# Shaping an antibody interface on a PadR domain

The target was a bacterial transcription regulator containing a PadR N-terminal domain, and the binder was an antibody Fv.

Target sequence: MVTLQNAVKMYIPMTETMYYILLSLVEEKHGYGIMQDVEKITNKRLTLGAGTIYKSISKLEIDGLIKSVKVEDRRKIYKTTELGREILEIEVKRLNELNRNGILLLERSK

Starting Fv: VH: QVQLVQSGAEVKKPGASVKVSCKASGYSLGFAYINWVRQAPGQGLEWMGEIEFAIGETYYDEKFQGRVTMTRDTSISTAYMELSRLRSDDTAVYYCARELHRRGRSDIYWGQGTTVTVSS VL: DIQMTQSPSFLSASVGDRVTITCRASQSIKIFLAWYQQKPEKAPKRLIYKASILDSGVPSRFSGSGSGTEFTLTISSLQPEDFATYYCQQTSEHPVTFGQGTKLEIK

Predicted complex (target, then binder):
């Protein structure tokens, strides 16, 4: 598990793929559930393959942003950790700044 | 309709190896697990192991550890089970079964079985 | 390993009868129990998973119940096509294990 300072360097700014995988895991689920939730959240704009999801899960787990909370029906169930939640909150704050500045400056230029 | 088509029957001598294939027809699911189950004549079902199709991660029943190898080729939607150092009590029908866990549901599809006969 | 014990090993019944097959696990498997039907020279067919959920296309005369270590498969009105061997299977943890089977014969 990495420190918050190191996790910020490693993950911020987040790729969209990693962002939605980490976000979907604030509620515990397994790999197929992640794909379904990301499709639903993005109105099918983002469709993640199994390889991408499991590679992302592996990295997030090694770095301590998610953890396996139990095994059901022989399948690991994952959930975002406190560190993972902190990283999400930092990224959301960054995205809010980008959105506010984008709206302001594009409107001002009309 | 998903179908699993297995390779044909095989006759082997003790000490040899056999490799059975299991191909998904018209469908590729990266979230599936392929289970291998065998059944000796007149006997019950015996689980051998499974492979996670997307990443190739395997789990074998201890009794087959060291003799069984499960692999897959994602480009042709095919899984393989190889059993080495065959003996007469390995004579059985070998099945593959594709297992998919979806939200709130579980789906499973079985191949037709592959008869492997081990005799001197 | 979790051992699954079925009873009875053999059962003979008439068309229309209510049939019950019991499966016991050596330790709790919660609800992660499946029931299979297998006819001679055919692949197994799953009837029920998670103890009580009927698979698609399975007749409603089949039902499952139980949790923990004790599970029951019931056929409410036996039909001629129900002649088969029935297996329970735990899916809770590795290695996956089956019961020894129950052969159901129709009188």

The site combined a helical surface, including Tyr32, Met35, Ala50 and Tyr54, with a charged strand-and-loop segment comprising Glu72, Asp73, Arg74 and Arg75. Target residues carry no prefix, while H: and L: mark the heavy and light chains, each numbered sequentially.

All structures and binding outcomes described here came from computational prediction, not from measurement. Each step was compared with the parent sequence, the best design up to that point.

## Polar contacts around Arg74 and Arg75

In the first step, mutating H:glutamate 99 to aspartate and L:phenylalanine 32 to arginine sharply decreased predicted affinity. H:Glu99 had formed salt bridges with Arg74 and Arg75, and L:Phe32 had rested against Glu72 and Asp73. The variant could not be placed reliably, so shorter acidic reach and lost aromatic packing remained only possible causes.

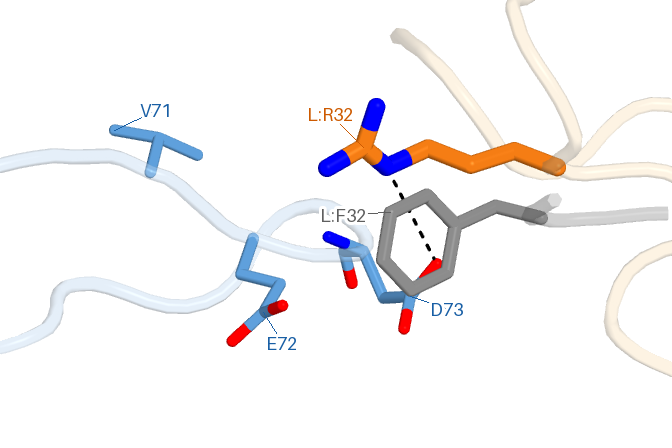
L:phenylalanine 32 to arginine near Glu72 and Asp73, with the old side chain gray, the new one orange and target residues blue. The close-ups each come from a single predicted structure, whose polar contacts are dashed; the description keeps to bonds found in a majority of the models.

With H:isoleucine 55 to proline and L:threonine 91 to isoleucine, predicted binding was reduced. In the parent sequence, H:Ile55 touched Tyr54, while L:Thr91 hydrogen-bonded to Asp73 and, through its backbone, to Arg74. No dependable complex emerged, but isoleucine lacks threonine's hydroxyl, and proline may have distorted its loop.

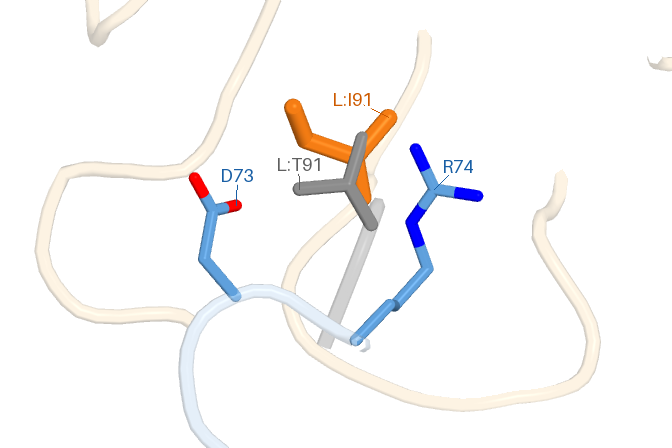
L:threonine 91 to isoleucine beside Asp73 and Arg74.

Changing H:histidine 101 to glycine and L:histidine 94 to aspartate made predicted affinity fall steeply. H:His101 had lain against Asp73 and Arg75, hydrogen-bonding to the latter, and L:His94 had contacted Arg74. The new arrangement was uncertain, although glycine could replace none of that side-chain packing.

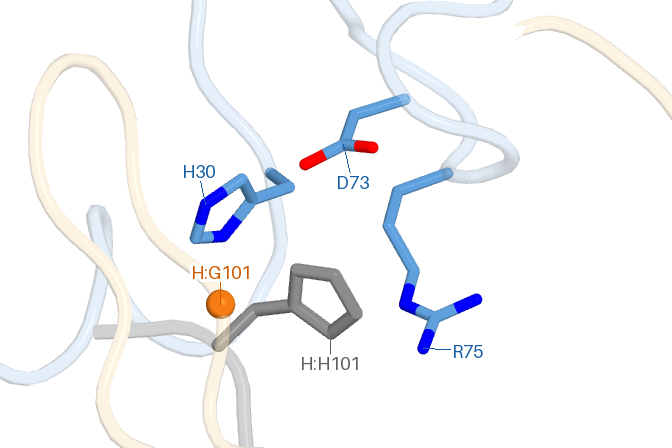
H:histidine 101 to glycine among His30, Asp73 and Arg75.

The next step, H:glutamate 99 to glycine with L:serine 92 to arginine, greatly reduced predicted binding. L:Ser92 had only grazed Asp73 and Arg74. Removing the acid that bridged both target arginines while adding positive charge nearby was plausibly unfavorable, though no trustworthy model showed this.

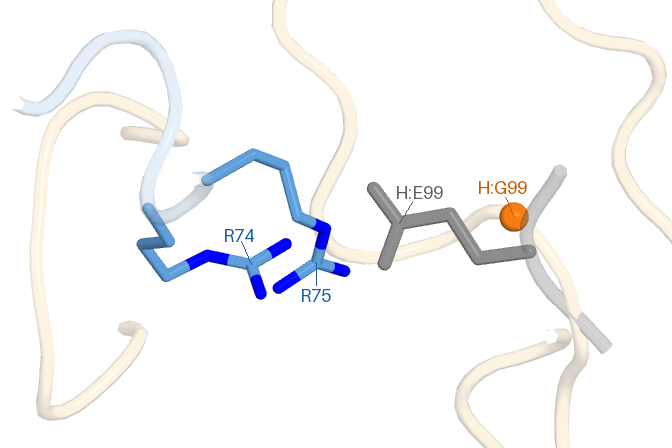
H:glutamate 99 to glycine near Arg74 and Arg75, superimposed on the earlier design's pose.

## The helical surface and the rim of the charged segment

Predicted binding was essentially unchanged by H:phenylalanine 31 to tyrosine and H:arginine 103 to lysine. H:Tyr31 kept the ring's contacts with Gly31, Tyr32, Met35, Ala50, Ile53 and Tyr54, adding hydrogen bonds to the backbone of Leu48 and Ala50. H:Lys103 lost the arginine's salt bridge to Asp37. Gain and loss may have cancelled, and the starting design remained the parent sequence.

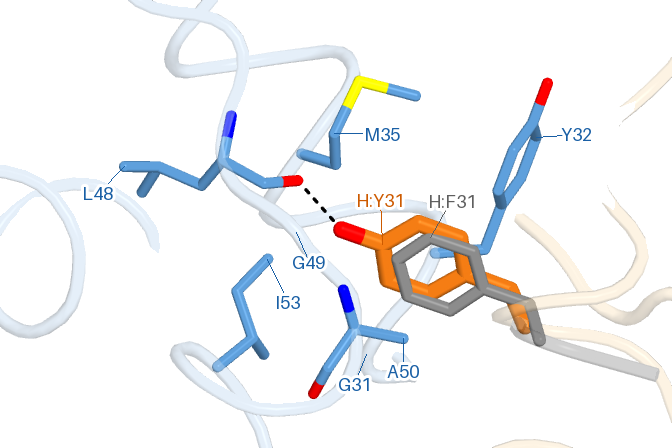
H:phenylalanine 31 to tyrosine amid Tyr32, Met35, Leu48 and Ala50.

After mutation of H:arginine 102 to methionine and L:histidine 94 to asparagine, predicted affinity rose. Methionine preserved packing against Tyr32 without a charge, and L:Asn94 hydrogen-bonded to Arg74 where histidine had simply touched it. Either could have outweighed the accompanying loss of contact between H:Ile55 and Tyr54. Both mutations were retained.

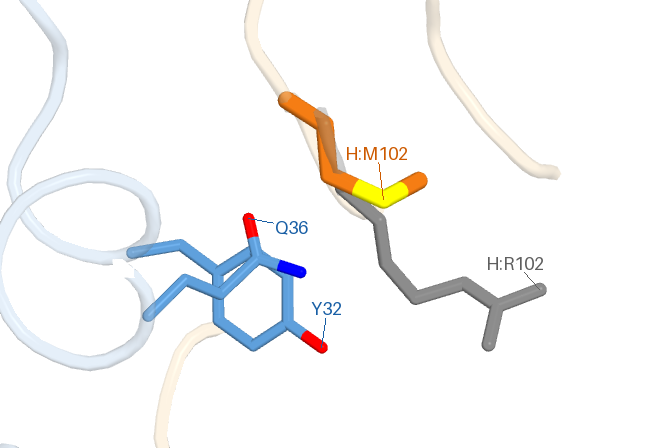
H:arginine 102 to methionine beside Tyr32 and Gln36.

Combining H:glutamate 52 to phenylalanine with L:valine 96 to tyrosine decreased predicted affinity. H:Phe52 packed against Tyr54 and Arg75, L:Tyr96 maintained contact with Arg74, and new bonds linked H:Tyr33 to Arg74 and L:Lys50 to Asp73. However, Arg75 lost its salt bridges to H:Glu50 and H:Glu99 and its hydrogen bond to H:His101. The added bulk apparently disturbed a network worth more than the new contacts.

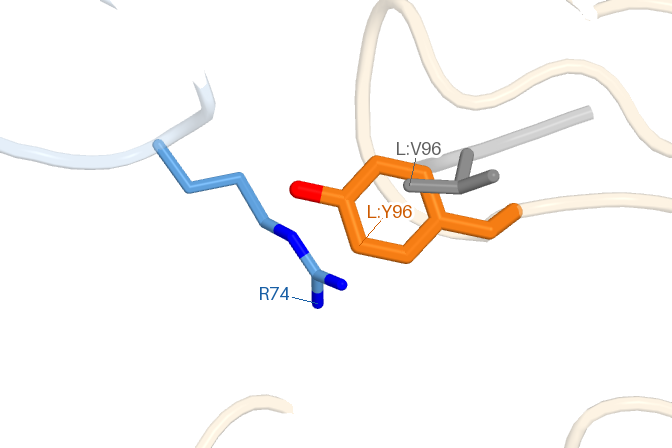
L:valine 96 to tyrosine next to Arg74.

With H:serine 106 to valine and L:serine 92 to asparagine, predicted affinity increased, and both entered the parent sequence. H:Val106 brushed Asp73, whereas serine had made no consistent contact, and L:Asn92 stayed at the fringe of Arg74. These marginal contacts did not explain the gain.

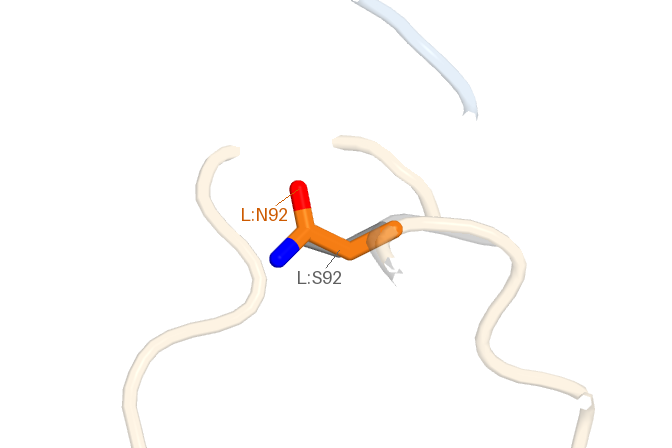
L:serine 92 to asparagine, with no target residue near enough to draw.

Mutating H:glutamate 52 to leucine and H:isoleucine 55 to threonine improved predicted binding. H:Glu52, initially hydrogen-bonded to Tyr54, by now scarcely reached it. Leucine packed against that ring, as did H:Thr55, like the isoleucine in this parent. A nonpolar neighbor of moderate size may have suited Tyr54 better than a poorly paired acid, though the effects were not separated. Both were carried forward.

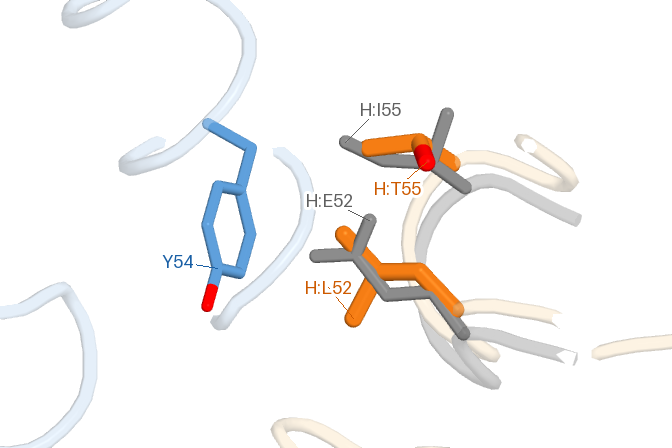
H:glutamate 52 to leucine and H:isoleucine 55 to threonine around Tyr54.

The pairing of H:phenylalanine 31 to tryptophan and L:asparagine 92 to glutamine lowered predicted affinity. Tryptophan kept the helical contacts and added Gly49, while glutamine remained peripheral. No lost contact accounted for the decline, although the larger ring may have fitted less comfortably.

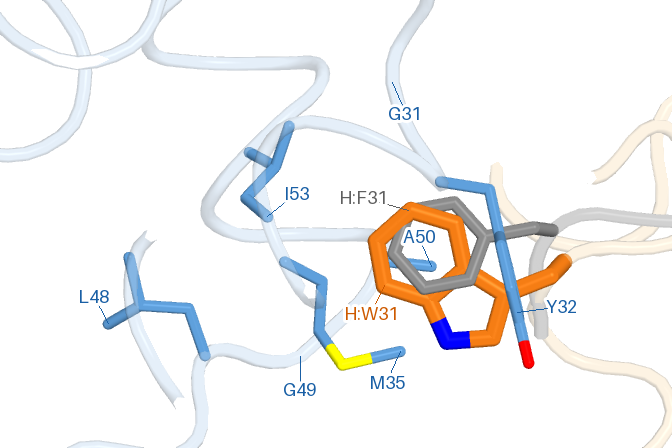
H:phenylalanine 31 to tryptophan amid Tyr32, Met35, Gly49 and Ala50.

Following H:methionine 102 to threonine and L:asparagine 94 to leucine, predicted affinity fell. H:Thr102 still met Tyr32 and gained a backbone hydrogen bond to His30. L:Leu94 lay against Arg74, as asparagine by then did. Threonine perhaps covered the ring less well, or leucine made a poorer neighbor for a charge.

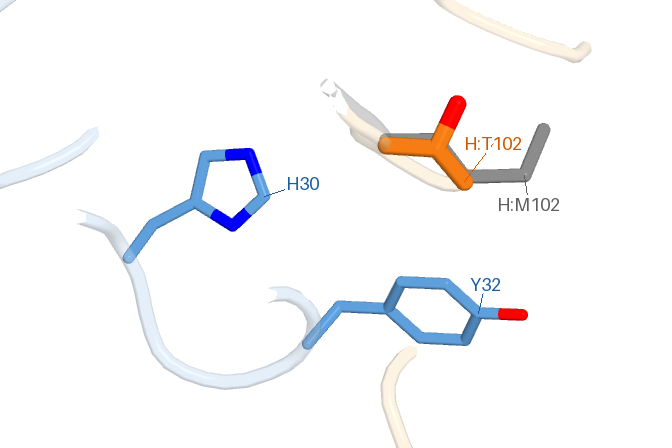
H:methionine 102 to threonine beside His30 and Tyr32.

## Light-chain loops and aromatic contacts

Mutating L:phenylalanine 32 to tyrosine and L:glutamate 93 to threonine left predicted binding about the same, and neither was kept. The ring still rested on Glu72 and Asp73, and L:Thr93, like the glutamate, hardly engaged Arg74, consistent with tolerance at both positions.

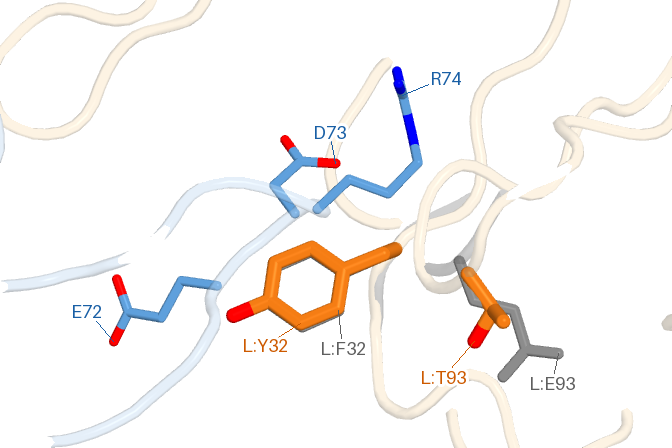
L:phenylalanine 32 to tyrosine and L:glutamate 93 to threonine near Glu72, Asp73 and Arg74.

With H:leucine 52 to tyrosine and L:threonine 91 to tyrosine, predicted affinity dropped sharply. These replaced the leucine against Tyr54 and the threonine bonded to Asp73 and Arg74. Larger rings may have disrupted either contact, but the modelled complex was too uncertain to tell.

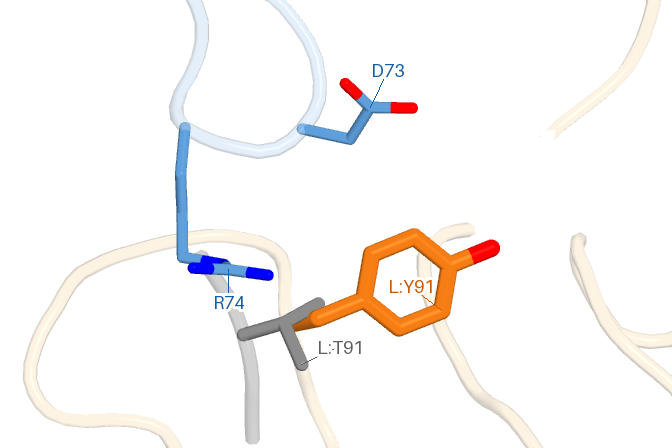
L:threonine 91 to tyrosine beside Asp73 and Arg74.

Changing H:phenylalanine 31 to valine and L:asparagine 94 to aspartate strongly reduced predicted binding. Valine retained Tyr32, Ala50 and Tyr54 but no longer reached Gly31, Met35 or Ile53, while L:Asp94 gained a salt bridge to Arg74. Lost helical packing was a likely cause, although the aspartate, also present in an earlier steep decline, could have contributed.

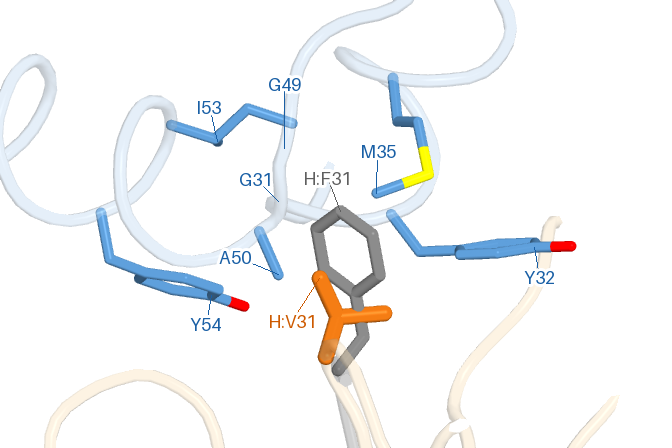
H:phenylalanine 31 to valine amid Tyr32, Met35, Ile53 and Tyr54.

For H:tyrosine 33 to phenylalanine with L:asparagine 92 to serine, predicted affinity decreased. The ring stayed against Arg75 and serine only skimmed Asp73 and Arg74, leaving the result unexplained by contacts. The step removed a ring hydroxyl and also reversed half of an earlier favorable pair.

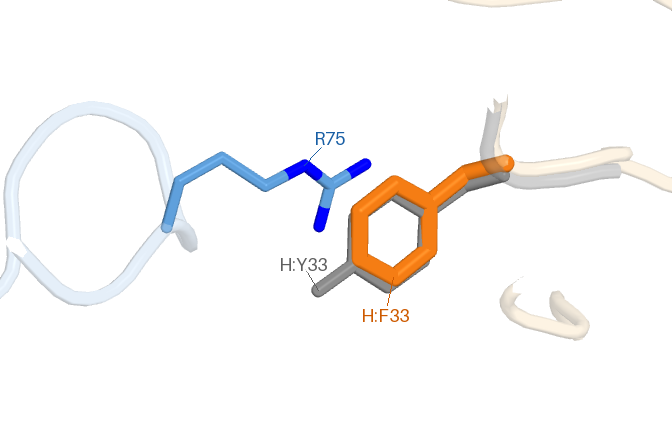
H:tyrosine 33 to phenylalanine next to Arg75.

Mutation of L:threonine 91 to tyrosine and L:asparagine 92 to tryptophan produced a large fall in predicted affinity. L:Tyr91 kept the backbone bond to Arg74 but exchanged the hydrogen bond to Asp73 for packing. New hydrogen bonds, between the backbones of L:Trp92 and Arg74 and from H:His101 to Asp73, evidently did not compensate. Every step replacing L:Thr91 fared worse, suggesting that its small, hydroxyl-bearing side chain mattered.

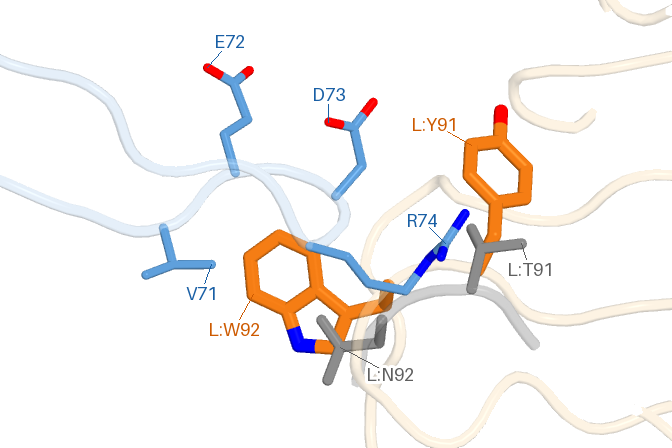
L:threonine 91 to tyrosine and L:asparagine 92 to tryptophan near Glu72, Asp73 and Arg74.

## The interface as a whole

The best design had far higher predicted affinity than the start and a confidently modelled interface. It carried H:Leu52, H:Thr55, H:Met102, H:Val106, L:Asn92 and L:Asn94.

Final Fv: VH: QVQLVQSGAEVKKPGASVKVSCKASGYSLGFAYINWVRQAPGQGLEWMGEILFATGETYYDEKFQGRVTMTRDTSISTAYMELSRLRSDDTAVYYCARELHMRGRVDIYWGQGTTVTVSS VL: DIQMTQSPSFLSASVGDRVTITCRASQSIKIFLAWYQQKPEKAPKRLIYKASILDSGVPSRFSGSGSGTEFTLTISSLQPEDFATYYCQQTNENPVTFGQGTKLEIK

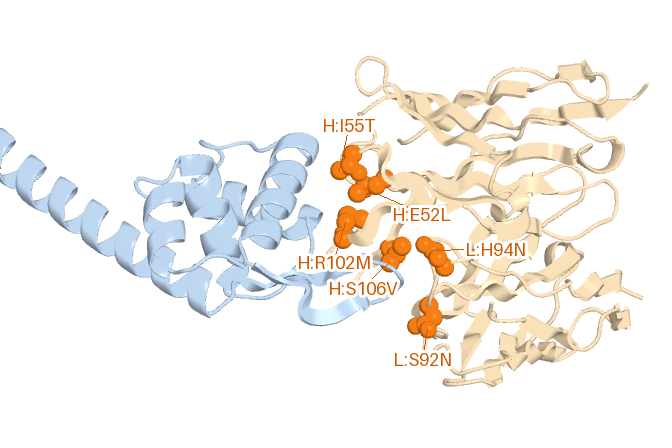
The final complex, with the target pale blue, the binder pale orange and side chains differing from the start as orange spheres.

Because mutations came in pairs, individual preferences remained inferences. On the helices, the predictions favored phenylalanine or possibly tyrosine at H:31, methionine at H:102 against Tyr32, and leucine at H:52 with threonine at H:55 against Tyr54, while H:Arg103 paired with Asp37. At the charged segment, they favored glutamates at H:50 and H:99 for Arg74 and Arg75, supported by H:His101, H:Tyr33, an aromatic ring at L:32, and the small polar residues L:Thr91, L:Asn92 and L:Asn94. They argued against shortening H:Glu99, removing the H:His101 ring, placing valine or tryptophan at H:31, and introducing bulky aromatics at H:52, L:91 or L:96.